A helical minibinder against Aquimarina TssD

TssD is the tube protein of a type VI secretion system. The sequence used here, from Aquimarina, may represent one domain of it.

Target: MIQGTLDLDGESIKVVNYHYLITQGTDHNGMVHSSPVAGKITVSLEVTKAQDTMLNDWALSRTATKKGELHIMDSKGMQVRKKIGFDFGYCVRYEDSMETEGTSQNIVRIVISCGQVGFGDAAKHENNWPQVRQN

Starting design, 71 residues: DDSDRRDYEDLRDRFDRRLARLRRRNPGLSPELDQFDDFLLELVDQAGNDEVDLRALFAWANDILDFRFDQ

Here is the predicted structure of the unmutated complex.
């Protein structure tokens, strides 16, 4: 089981499972440009009641966008191995699992379609995702 | 490069026609569509002339219209 967190609106939400697809332009030499790229992030989250309400409100809103960070832990769960930052994120899918599994924990699966996404280097304690000016 | 500029103009043109249709069908959504278009313009400006990035951004923008505005 991979453990991680999704930092969103001041909440740190437990990540049970993740998948992402990011398109990024590179030159023919394979060097990554610092250009914005769109991405799709799918996460299964173990949520508190307050976190579930926030995610549900996000999924139901036509216009709400969010900025966030996905932190992926190493296999021992002791250090962040990878960071994925995103902005202009729309919650385009929300699935609530009502399975009785022997715990009282609520599992929610969401898909985030974001206009900007980037990787951070957790080993260097640097955040390198692109910035997009807002007004 | 003129081919990159023409590619952007084609993508923008198709997107603009779609926005116009959505505004006619849902006049109350025009402020929200304007805000979204402003976000897209900011992202396009940062992508520059990279055809792969521009195509990805407009694909994303059209997906958002499908999921949030055209239903």

The site centered on the target strands bearing Y90, V92 and S113 to Q116, bordered by loops containing P36, R62, T63 and F88. The binder met it with helices 2 and 3. Every structure and binding verdict here came from computation, and none from experiment.

1. The starting design served as the first lead. With F36W and L57E, it became less likely to bind, by the model. F36 in helix 2 had rested on the target's Y90, while L57 in helix 3 grazed G115. No reliable pose emerged, so the extra bulk and the new charge were only suspects.

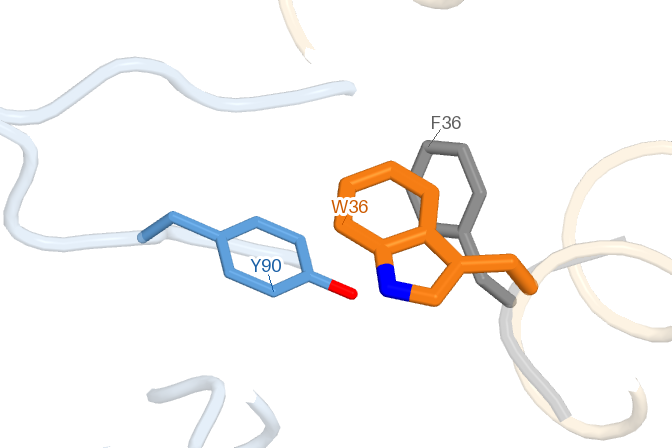
F36W beside the target's Y90, laid onto the earlier pose, with the old side chain gray, the new one orange and target residues blue. These views use one predicted model apiece and draw its polar contacts as dashes; some don't hold up in repeat predictions, and the text doesn't count them.

2. The calculation disfavored E42Y, L43W, Q46V and R68Y, and the candidate had no dependable pose. L43 had lain against the target's F88, G115 and Q116, where tryptophan may have been too large. R68 had hydrogen-bonded to the target backbone at A59, S61 and C91, a pattern tyrosine could hardly reproduce.

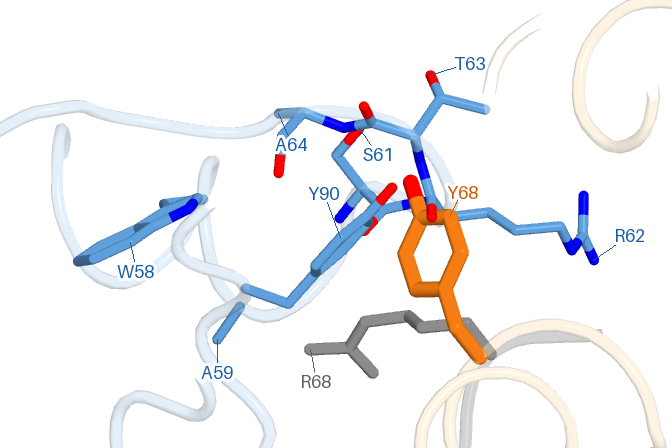
R68Y laid onto the earlier pose, near target residues A59, S61, R62 and Y90.

3. E32L with F36M was expected to give a weaker binder. These helix 2 positions had touched the target's T63 and Y90, respectively. The pair removed a charge and an aromatic ring, but the uncertain placement left their effects unresolved.

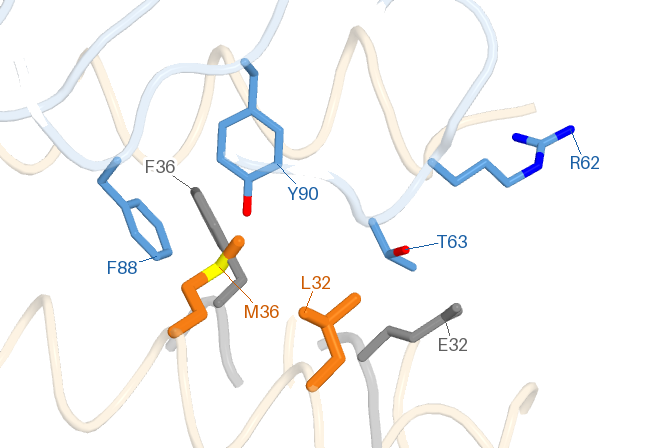
E32L and F36M with the target's R62, T63, F88 and Y90.

4. D53E and F69H, both in helix 3, were disfavored by the calculation. D53 had hydrogen-bonded to the target's S35, and F69 had leaned on its R62. A longer acid or a more polar ring could have disturbed these contacts, though there was no trustworthy pose to check.

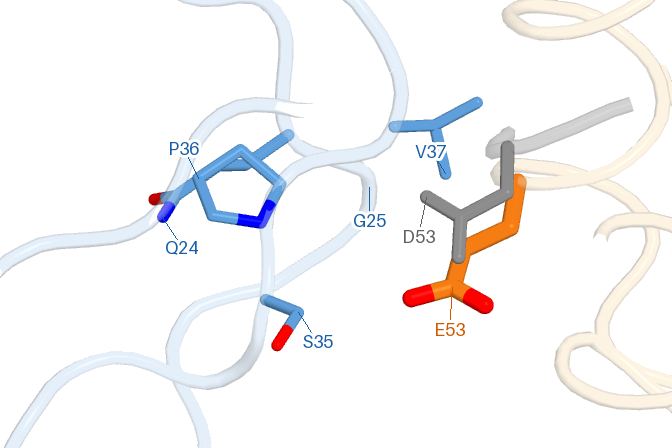
D53E with the target's Q24, S35 and P36.

5. A candidate carrying L29F, Q46M, A47L and A56L was less likely to bind, by the model, and could not be placed reliably. L29 had contacted the target's R62, Q46 and A47 had lain by P36, and A56 had touched T23. The larger hydrophobic side chains may have crowded the site's edges.

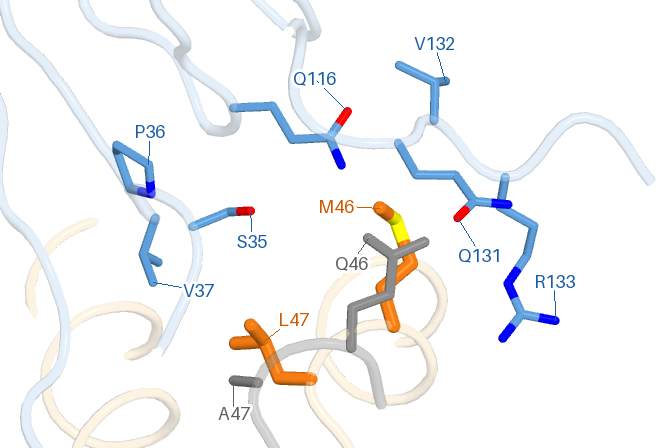
Q46M and A47L near the target's P36, Q116 and V132.

6. Q46K, V52R, F67A and R68K together were expected to make a much stronger binder. In helix 3, K68 kept arginine's hydrogen bonds to the target backbone at A59, S61, R62 and C91, and added packing on Y90. Lysine's compact charged tip plausibly suited that cluster of backbone groups. A67 still touched the target's V92, K46 kept P36 but lost V132, and R52 found no steady partner. The binder's E32 also gained a salt bridge to the target's R62. No single substitution could be credited, and all four passed into the current lead.

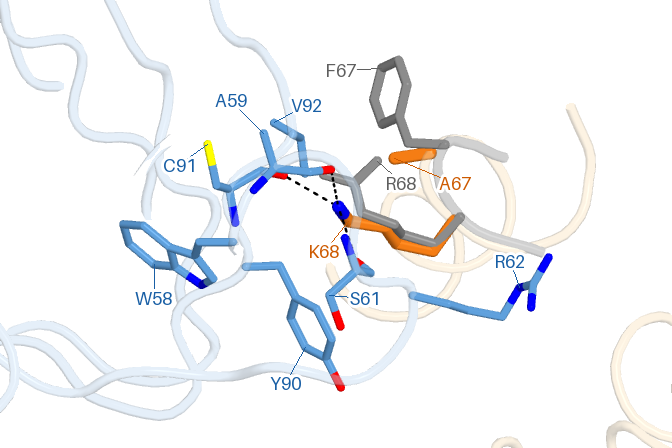
R68K and F67A with the target's A59, S61, R62, Y90, C91 and V92.

7. The calculation strongly disfavored A67F with F69T, and no convincing pose remained. The first restored a large ring where alanine had sufficed against the target's V92. The second removed the ring lying on its R62, and with it a possible cation–π interaction.

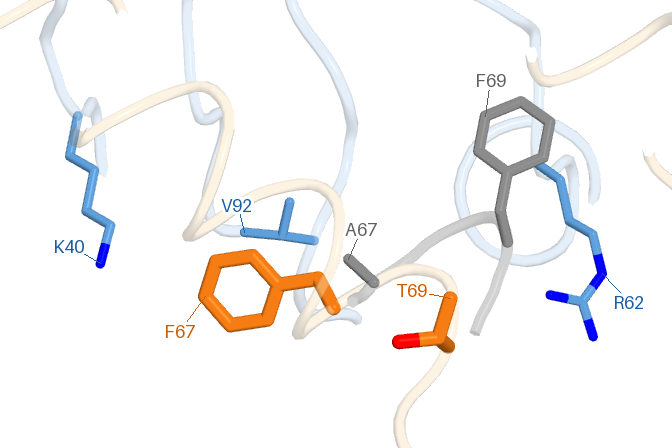
A67F and F69T with the target's K40, R62 and V92.

8. E32Y plus F39I was less likely to bind than the current lead, by the model. Y32 still touched the target's T63 but, being neutral, gave up the salt bridge to R62. I39 kept the target's F88 and lost T65, while the binder's L29 left R62. A looser hold on that loop was a plausible cause.

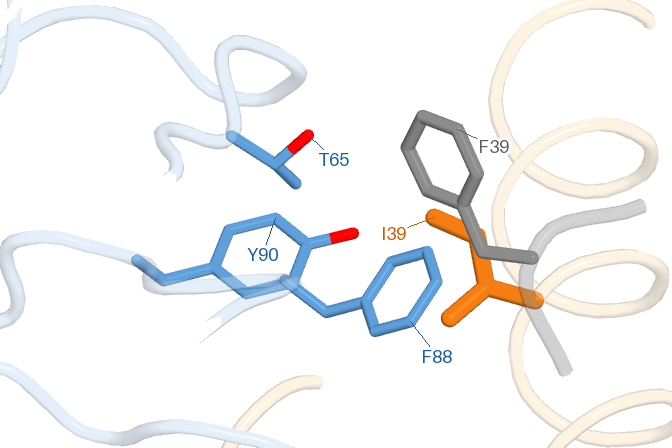
F39I with the target's T65, F88 and Y90.

9. L29I, E42Q, A56R and I64L were expected to weaken binding considerably. R56 and L64 retained the target's T23 and Y90, and Q42 settled onto F88, but I29 only brushed R62. The binder's A47 also left the target's P36, and W60 lost its hydrogen bond to the S113 backbone, suggesting that the central ring sat less well.

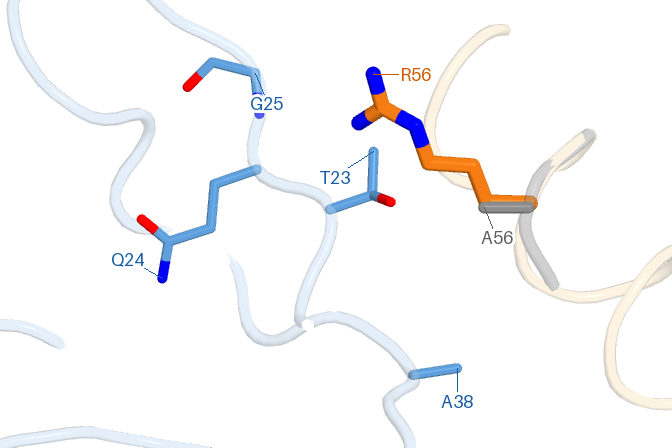
A56R with the target's T23, Q24, G25 and A38.

10. Combining F39Q and I64V produced a candidate the calculation disfavored. Q39 kept the target's F88, lost T65 and hydrogen-bonded to Y90, which the smaller V64 still touched. The binder's D63 gained bonds to the target's K40 and S113, whereas W60 lost its bond to the S113 side chain and A47 left P36. These mixed changes did not clearly explain the decline.

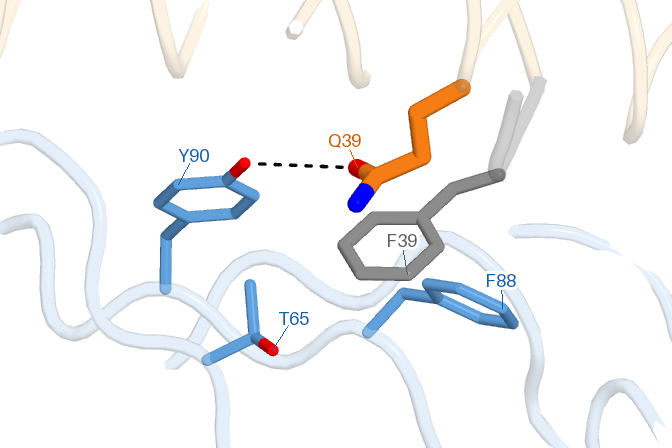
F39Q with the target's T65, F88 and Y90.

11. With D53N and K68E, binding became far less likely, by the model, and the pose was uncertain. D53 had hydrogen-bonded to the target's Q24 and S35. Glutamate at 68 could not donate lysine's hydrogen bonds to the target backbone, making the charge reversal a reasonable, though unproven, explanation.

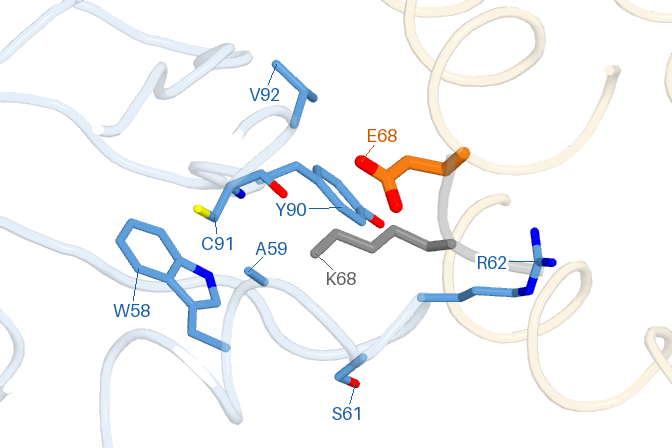
K68E with the target's A59, S61, R62, Y90 and C91.

12. E32D, Q35N, L43K and L57A were heavily disfavored by the calculation, with no credible pose. Shortening E32 may have put the target's R62 out of reach, and L43K introduced a charge where leucine had covered F88 and G115. The binder's Q35 and L57 had made only glancing contacts.

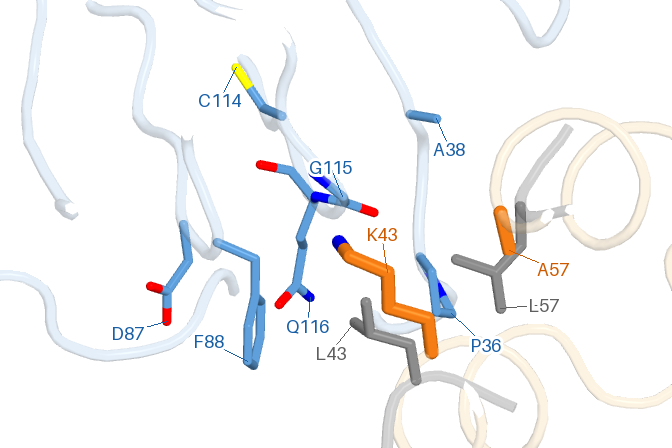
L43K and L57A laid onto the earlier pose, near the target's F88, G115 and Q116.

13. F36M, L43S, D53H and K68M were expected to yield a far weaker binder. The pose shifted: M36 moved from the target's Y90 to F88, S43 had no steady contact, and H53 lay along S35 to V37. M68 kept its main-chain bond to the target's R62 but, lacking an amino group, lost those to A59, S61 and C91. The binder's E32 also lost its salt bridge. New packing apparently did not make up for these losses.

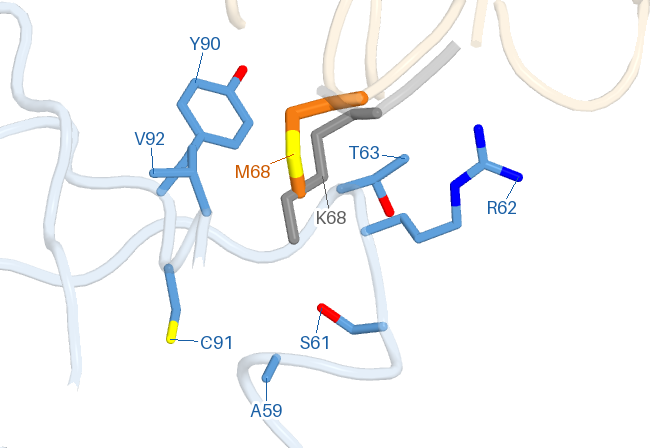
K68M with the target's A59, S61, R62, Y90, C91 and V92.

14. By the model, E42D, K46W, D53H and W60V left the candidate much less likely to bind. W60 in helix 3 had spanned the target's A38, F88, Y90 and S113 to G115, hydrogen-bonding to that strand. Valine offered neither the broad surface nor the ring NH. This was the most suggestive loss, although the other substitutions and an unreliable pose prevented firm attribution.

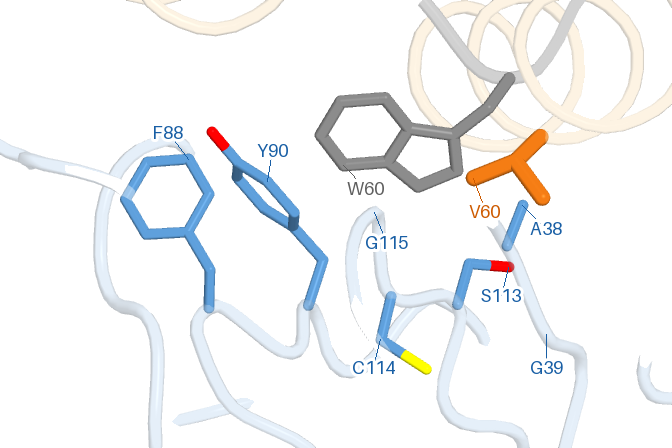
W60V with the target's A38, F88, Y90 and S113 to G115.

15. The calculation favored F36L with F39Q. L36 preserved packing on the target's Y90, while Q39 traded T65 for packing and a hydrogen bond on Y90, keeping F88. The binder's Q35 gained a bond to the target's T63 backbone and D63 a salt bridge to K40, though W60 lost its bond to the S113 side chain. F39Q had fared worse alongside I64V, so its value perhaps depended on the neighboring packing around the target's Y90. Both substitutions entered the current lead.

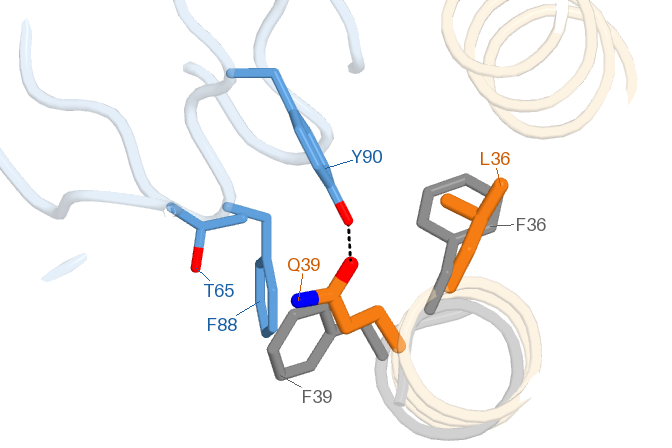
F39Q and F36L with the target's T65, F88 and Y90.

16. Q35E, L57M, I64V and F69K were expected to make binding much weaker, and the placement became unreliable. Glutamate lacked the amide with which Q35 had probably bonded to the target's T63 backbone. V64 offered less surface to the target's Y90, and K69 put a positive charge where a ring had met R62.

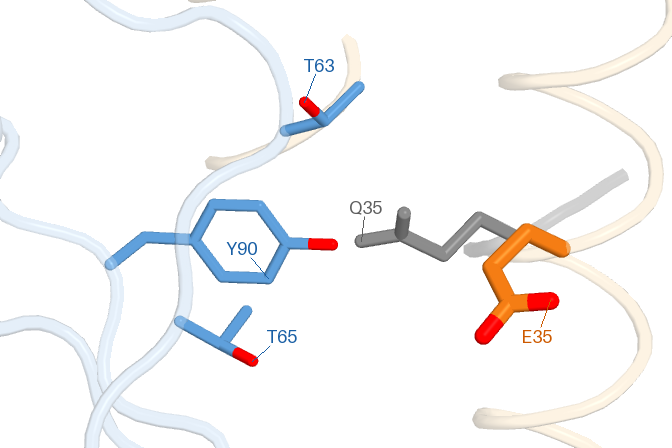
Q35E laid onto the earlier pose, near the target's T63, T65 and Y90.

17. L36M, R52M, A56V and F69E were strongly disfavored by the calculation. L36 had touched the target's Y90, A56 had skimmed T23, Q24 and A38, and F69 had rested on R62. R52 had bonded to the target's Q24 through its main chain, which methionine could also do. With no dependable pose, the cause stayed unclear.

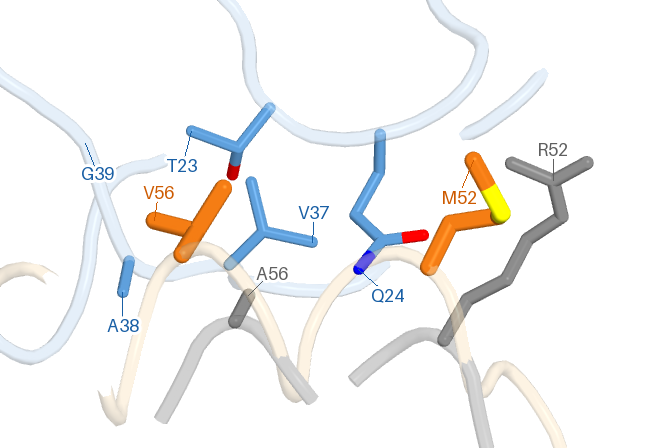
A56V and R52M laid onto the earlier pose, near the target's T23, Q24 and A38.

Candidate 15 was the best overall, carrying F36L, F39Q, Q46K, V52R, F67A and R68K. It had a confidently modelled interface and was expected to be a much stronger binder than the start.

Final design: DDSDRRDYEDLRDRFDRRLARLRRRNPGLSPELDQLDDQLLELVDKAGNDERDLRALFAWANDILDAKFDQ

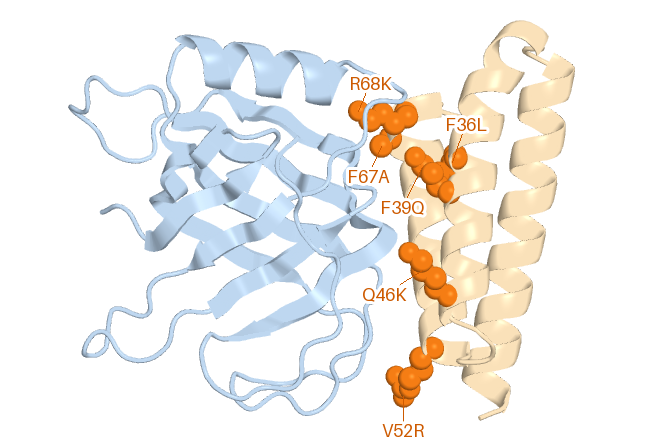
The final complex, with the target pale blue, the binder pale orange and side chains that differ from the start as orange spheres.

Because substitutions always came in groups, the preferences at individual positions remained inferences. At the center, the predictions favored tryptophan at binder position 60 across the target's S113 to G115 strand, with leucine at 43 on F88 and G115. Around the target's Y90, they favored leucine at 36 and isoleucine at 64, accompanied by a hydrogen-bonding glutamine at 39. Alanine at 67 sufficed against the target's V92.

At the rim, they favored lysine at 68 for the target backbone at A59, S61 and C91. The target's R62 was best served by glutamate at 32, leucine at 29 and phenylalanine at 69, its T63 by glutamine at 35, and its K40 by aspartate at 63. The predictions argued against shrinking W60, putting a bulky or polar residue at 43, enlarging A56, replacing F69 with a polar residue, or removing the charge at 32 or 68.